Side-chain replacements in an antibody Fv against a UBP-type domain

The target, taken from a UBP-type domain-containing protein: MAKVVGIGPNPALDQHLALVREVVPRTPQGCEECLITGTPWLHLRLCLTCGHVGCCDSSPMKHASKHAHAVRHPIARSFEPGETWRWCYVHQAYV

The starting Fv: VH: EVQLVQSGAEVKKPGSSVKVSCKASGYNSSGLIISWVRQAPGQGLEWMGVILIKYGITNYAQKFQGRVTITADESTSTAYMELSSLRSEDTAVYYCARRYFLSEDRAWYWGQGTLVTVSS VL: NFMLTQPHSVSESPGKTVTISCTRSSGNIGDVYVQWYQQRPGSAPTTVIYESNKRPSGVPDRFSGSIDSSSNSASLTISGLKTEDEADYYCQSVDEDTDSWVFGGGTKLTVL

The site centres on a target helix running from Glu32 to Thr37, the loops on either side, and a second patch formed by Pro60, Met61, His63 and Lys66. VH surrounds target Leu35 and Ile36, while VL covers Thr37 to Pro40 and the second patch. Binder residues carry the prefix VH or VL, and numbering is sequential along each chain, following no antibody scheme. All structures and outcomes are computed predictions, and none has been confirmed by experiment.

The first step combines VH I33Y, VH Y55T and VL Y33Q. The original residues rest against target Ile36, Thr27 and Pro40, respectively. The combination is worth a look because it is predicted to impair binding severely, and the start remains the running best. No reliable bound structure emerges. Tyrosine may crowd Ile36 while the other replacements remove aromatic surface, but their effects cannot be separated.

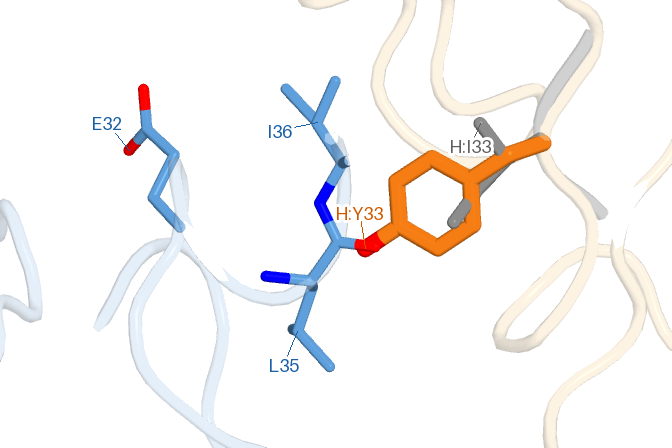
VH I33Y laid onto the earlier design's pose near target Glu32, Leu35 and Ile36, with the old side chain gray, the new one orange and target residues blue. Here and below, any dashes link polar atoms that lie close in one sampled model; some don't hold up in repeat predictions, and the text doesn't count them.

The second step is VH R99Q, in CDR-H3, where the arginine donates a hydrogen bond to the backbone of target Leu35. The short version: likely worse binding, so the arginine stays. Glutamine only grazes target Leu35 and Gly38. Carbonyl groups exposed at the end of a helix suit a long, positively charged donor, and the shorter, neutral glutamine is probably a poor substitute.

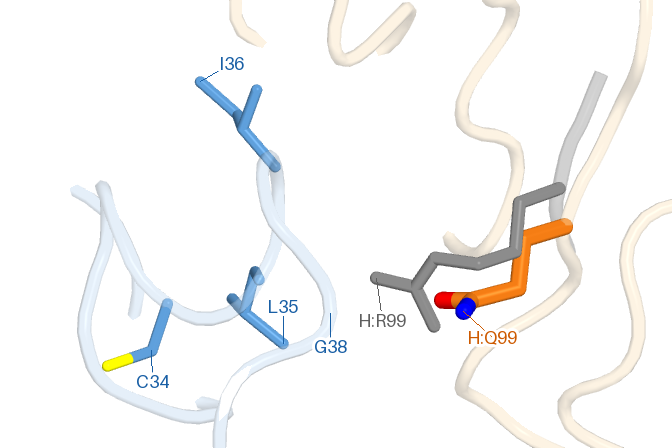
VH R99Q beside target Cys34, Leu35, Ile36 and Gly38.

The third step makes VH I33L, VH V50I and VH Y55I. VH Ile33 and VH Val50 both touch target Ile36, and VH Tyr55 lies on target Thr27. The variant shows a large loss of predicted affinity and is set aside. Its placement on the target is uncertain. Conservative replacements still change shape, so the fit around Ile36 may suffer, though losing the tyrosine ring could matter as much.

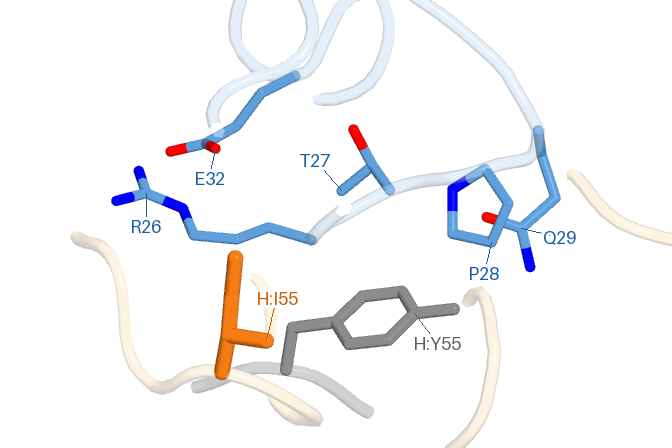
VH Y55I with target Arg26 to Gln29 and Glu32.

The fourth step joins VH I33Q, VH W108L and VL D31Y. VH Ile33 sits against target Ile36, VH Trp108 just brushes it, and VL Asp31 meets target Pro60. Together the replacements weaken predicted binding, and none is kept. VH Gln33 forms hydrogen bonds to the backbone of target Leu35 and Ile36, VH Ser30 bonds to target Gln29, and VH Asn59 reaches Ile36. However, VH Leu108 has no lasting contact, VL Tyr31 scarcely meets Pro60, VL Val32 leaves target Thr39, and VL Asp99 loses its packing against target His63. The new bonds may not repay the cost of burying polar groups and loosening VL.

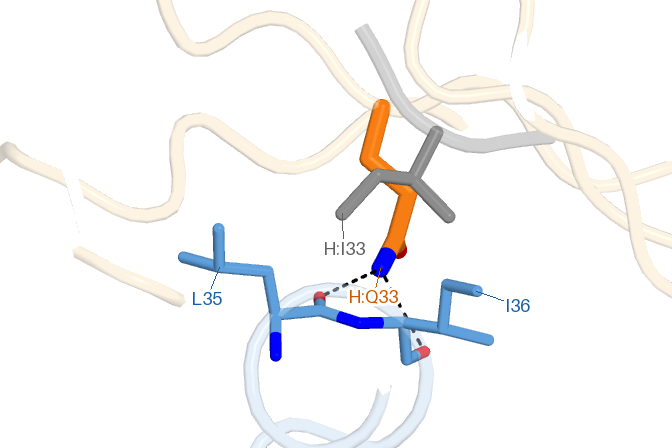
VH I33Q next to target Leu35 and Ile36.

The fifth step takes VH W108L alone, replacing the tryptophan at the fringe of target Ile36. Relative to the running best, it is likely neutral for binding, and it is not adopted. The leucine makes no steady contact, so the tryptophan's slight touch seems dispensable. This suggests that the previous loss involved VH I33Q, VL D31Y or both.

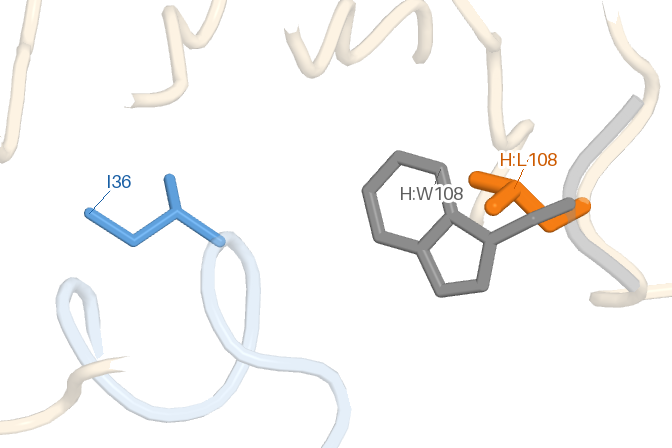
VH W108L near target Ile36.

The sixth step pairs VH L52R with VH R99Q. The leucine lies against target Ile36, and the original arginine bonds to the backbone of target Leu35. The pair appears to impair predicted binding greatly and is dropped. No dependable pose is available. The loss is larger than for VH R99Q alone, which suggests that a charged side chain beside the nonpolar Ile36 adds a penalty.

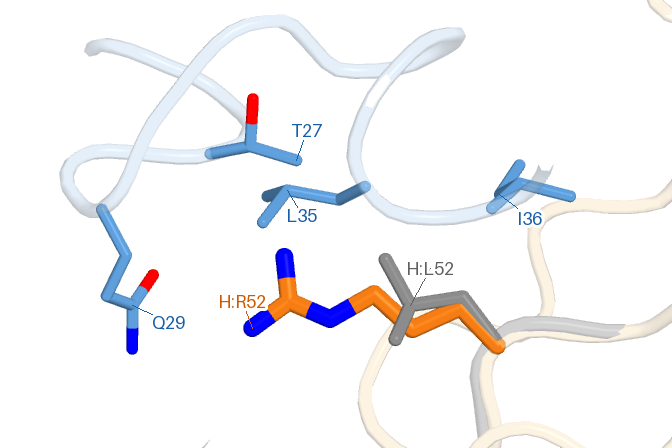
VH L52R laid onto the earlier design's pose, with target Thr27, Gln29, Leu35 and Ile36.

The seventh step makes VH I57L and VL W101F. VH Ile57 touches target Glu32 and Ile36, whereas VL Trp101 has no stable contact. This pair merits attention because it is predicted to improve binding, and it becomes the running best. VH Leu57 retains only Glu32, while VL Phe101 settles against target Thr37. Elsewhere, VH Tyr55 bonds to the backbone of target Arg26 and VH Leu102 meets target Gln29. The smaller ring may let the helix seat more closely, although neither replacement is tested alone.

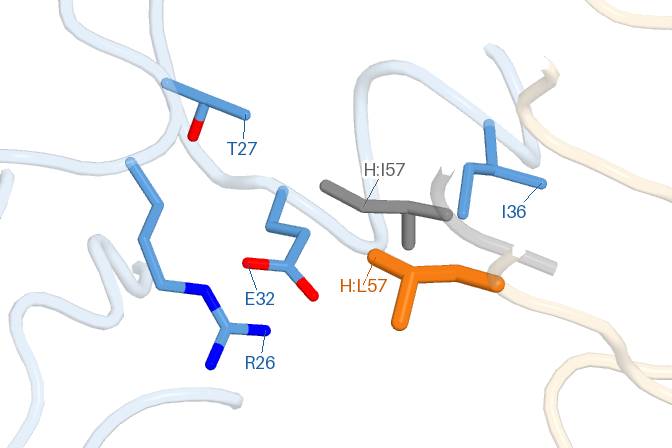
VH I57L among target Arg26, Thr27, Glu32 and Ile36.

The eighth step, VH L57D, replaces the leucine now resting on target Glu32. In short, binding is likely better, and the aspartate is carried forward. It forms a salt bridge with target Arg26, and VH Leu52 picks up contact with Glu32. The aspartate also lies near the negative charge of Glu32, so the attraction presumably outweighs the repulsion. This position seems able to use either charge pairing or nonpolar packing.

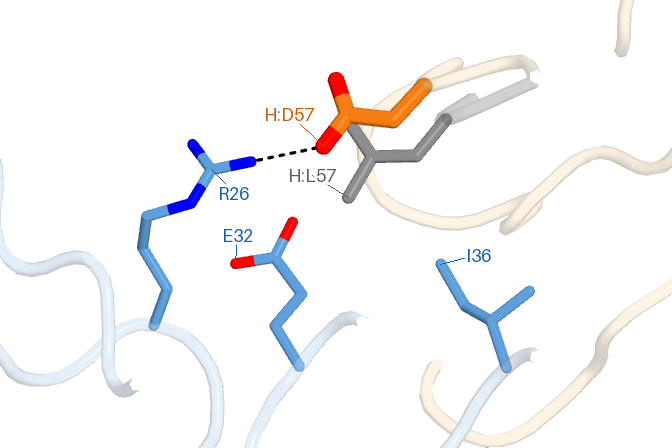
VH L57D with target Arg26, Glu32 and Ile36.

The ninth step is VH I33V, which trims one carbon from a side chain touching target Ile36. Predicted affinity is about level, and the running best keeps its isoleucine. Valine still reaches Ile36, probably because it preserves the nonpolar, beta-branched shape.

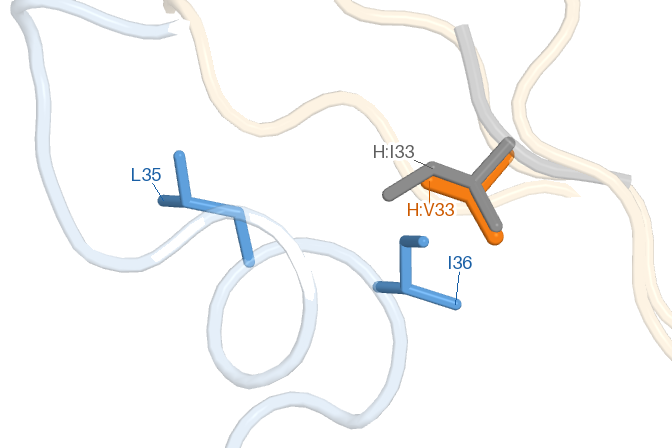
VH I33V beside target Leu35 and Ile36.

The tenth step combines VH W108D and VL V32S. The tryptophan skims target Ile36, and the valine, in CDR-L1, lay against target Thr39 in the starting complex. The pair sharply weakens predicted binding and is discarded. With no trustworthy pose, contacts cannot explain the result. Since leucine is tolerated at VH position 108, the cause may be a charge in hydrophobic surroundings, the loss of the valine's nonpolar surface, or both.

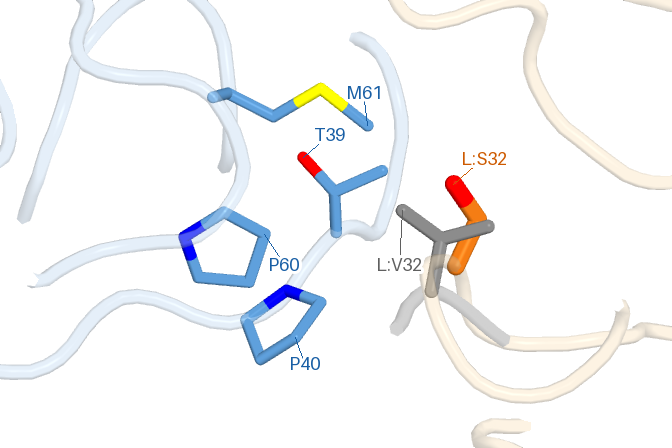
VL V32S with target Thr39, Pro40, Pro60 and Met61.

The eleventh step makes VH D57I, VH R106N and VL S100G. VH Asp57 pairs with target Arg26 close to Glu32, VH Arg106 lightly touches target Leu35, and VL Ser100 has no persistent contact. Relative to the running best, the set is likely beneficial for binding, and all three are carried forward. VH Ile57 again covers target Glu32 and Ile36, while neither VH Asn106 nor VL Gly100 holds a contact. VH Leu52 shifts from Glu32 to Leu35, VH Tyr55 leaves Arg26 for target Thr27, and VH Lys54 gains a hydrogen bond to target Gln29. Restored packing and relief of charge repulsion may help, as may subtler changes in the two CDR3 loops, but the credit cannot be divided.

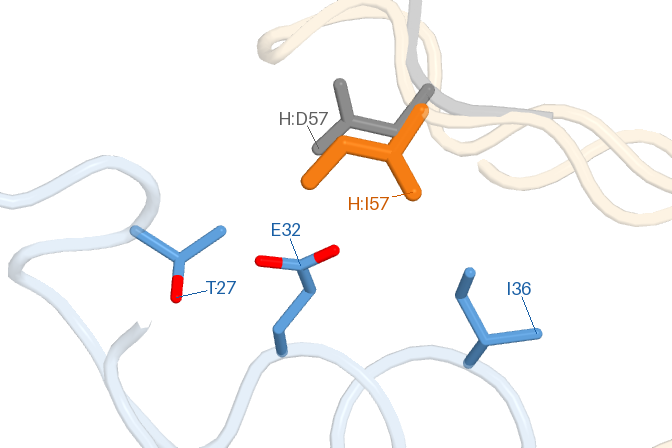
VH D57I near target Thr27, Glu32 and Ile36, with the earlier binder laid onto the variant's pose.

The twelfth step pairs VH F101L with VL D99Y. The phenylalanine spans target Gln29 and Leu35, and the aspartate lies against target Glu33 and His63, with a hydrogen bond to the histidine. The pair appears to impair modelled binding and is not kept. VH Leu101 reaches only Leu35, and VL Tyr99 keeps the packing without the hydrogen bond. VH Val50 also loses target Ile36, and the backbone of VL Glu96 loses its bond to target Lys66. Either the reduced coverage by VH or the disturbed polar contacts of VL could be responsible.

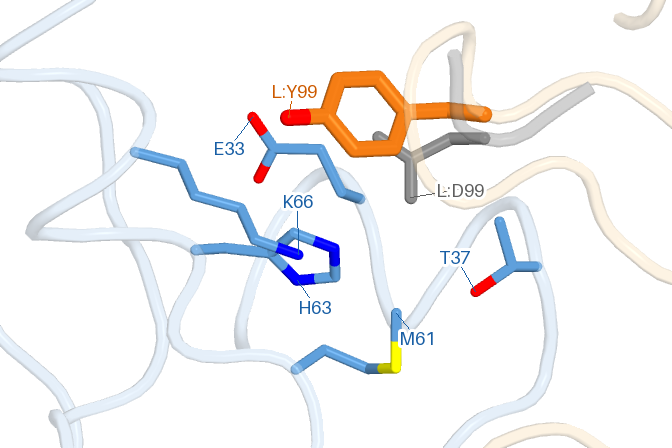
VL D99Y among target Glu33, Thr37, Met61, His63 and Lys66.

The thirteenth step combines VH V50I with VH F101L, changing the valine on target Ile36 and the ring across target Gln29 and Leu35. The pair is instructive because it is predicted to impair binding, so the running best stands. VH Ile50 still touches Ile36, but VH Leu101 again misses Gln29, and VH Leu52 loses Leu35. Two losses sharing VH F101L suggest that the broad ring matters, though neither isolates it.

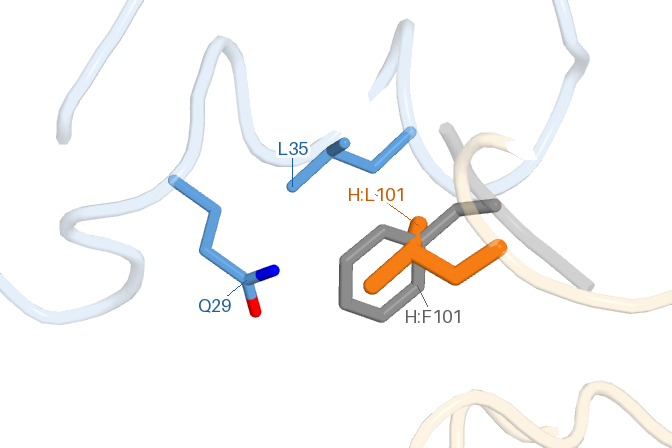
VH F101L beside target Gln29 and Leu35.

The fourteenth step makes VH R99L, VH L102S and VL E96L. VH Arg99 now bonds to the backbone of target Leu35 and Ile36, and VH Leu102 rests on Leu35. VL Glu96 lies along target Met61 and bonds through its backbone to target Lys66. The short version: likely far worse binding, and the set is rejected. No convincing complex is obtained. A leucine side chain cannot donate the arginine's hydrogen bonds, a plausible cause given the result for glutamine, but the other replacements may contribute.

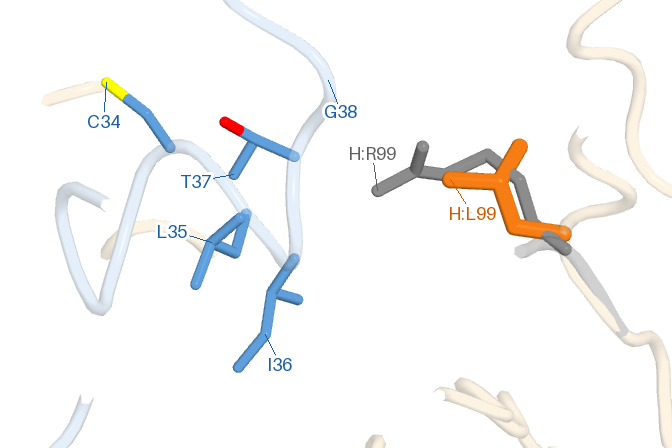
VH R99L laid onto the earlier design's pose, with target Cys34 to Gly38.

The fifteenth step is VH L52Y, at a leucine that touches both target Leu35 and Ile36. The variant loses predicted affinity and is not adopted. Tyrosine keeps only Ile36. VH Lys54 loses its bond to target Gln29, and VH Tyr55 trades target Thr27 and Pro28 for a bond to the backbone of Arg26. VL Val94 gains target Thr39 and VL Asp99 gains target Thr37, evidently without making up the difference. The bulkier ring probably displaces CDR-H2.

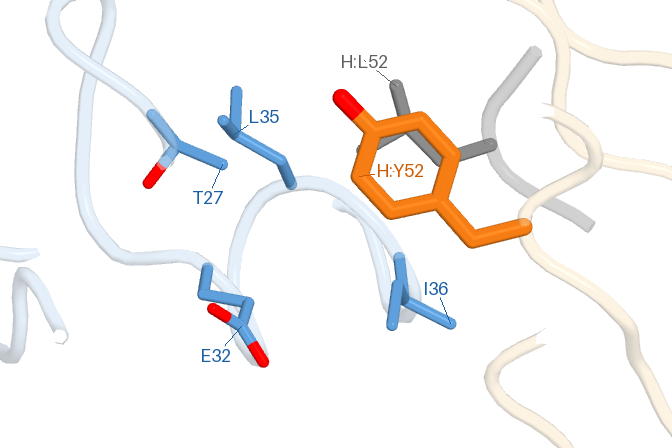
VH L52Y with target Thr27, Glu32, Leu35 and Ile36.

The best design overall is the one from the eleventh step: VH: EVQLVQSGAEVKKPGSSVKVSCKASGYNSSGLIISWVRQAPGQGLEWMGVILIKYGITNYAQKFQGRVTITADESTSTAYMELSSLRSEDTAVYYCARRYFLSEDNAWYWGQGTLVTVSS VL: NFMLTQPHSVSESPGKTVTISCTRSSGNIGDVYVQWYQQRPGSAPTTVIYESNKRPSGVPDRFSGSIDSSSNSASLTISGLKTEDEADYYCQSVDEDTDGFVFGGGTKLTVL

Its predicted binding is far better than that of the start, and its interface is modelled with confidence. Because VH position 57 returns to isoleucine, it differs from the start only by VH R106N, VL S100G and VL W101F.

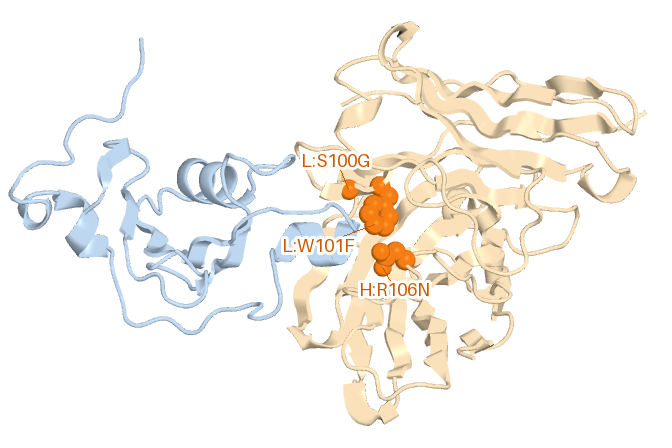
The final complex, with the target pale blue, the binder pale orange and the side chains that differ from the start as orange spheres.

The predictions favor a binder that encloses target Leu35 and Ile36 in closely fitted aliphatic side chains: isoleucine or valine at VH position 33, together with VH Val50, VH Leu52 and VH Leu102. VH position 57 is more permissive, using isoleucine for packing or aspartate to reach target Arg26. A long, positive donor, VH Arg99, is preferred for the backbone at the end of the helix. VH Tyr55 and VH Phe101 lay rings against the target loop from Thr27 to Gln29, and VH Lys54 adds a hydrogen bond there.

In VL, the favored arrangement places VL Val94 and VL Phe101 on target Thr37, VL Tyr33 on Gly38 and Pro40, and VL Val32 on Met61. VL Asp99 and the backbone of VL Glu96 supply hydrogen bonds to target His63 and Lys66. Single replacements argue against a bulky ring at VH position 52 and a shorter, neutral residue at VH position 99. Combined replacements caution, less firmly, against charge at VH positions 52 and 108, large or polar residues at VH position 33, and removing the rings at VH positions 55 and 101.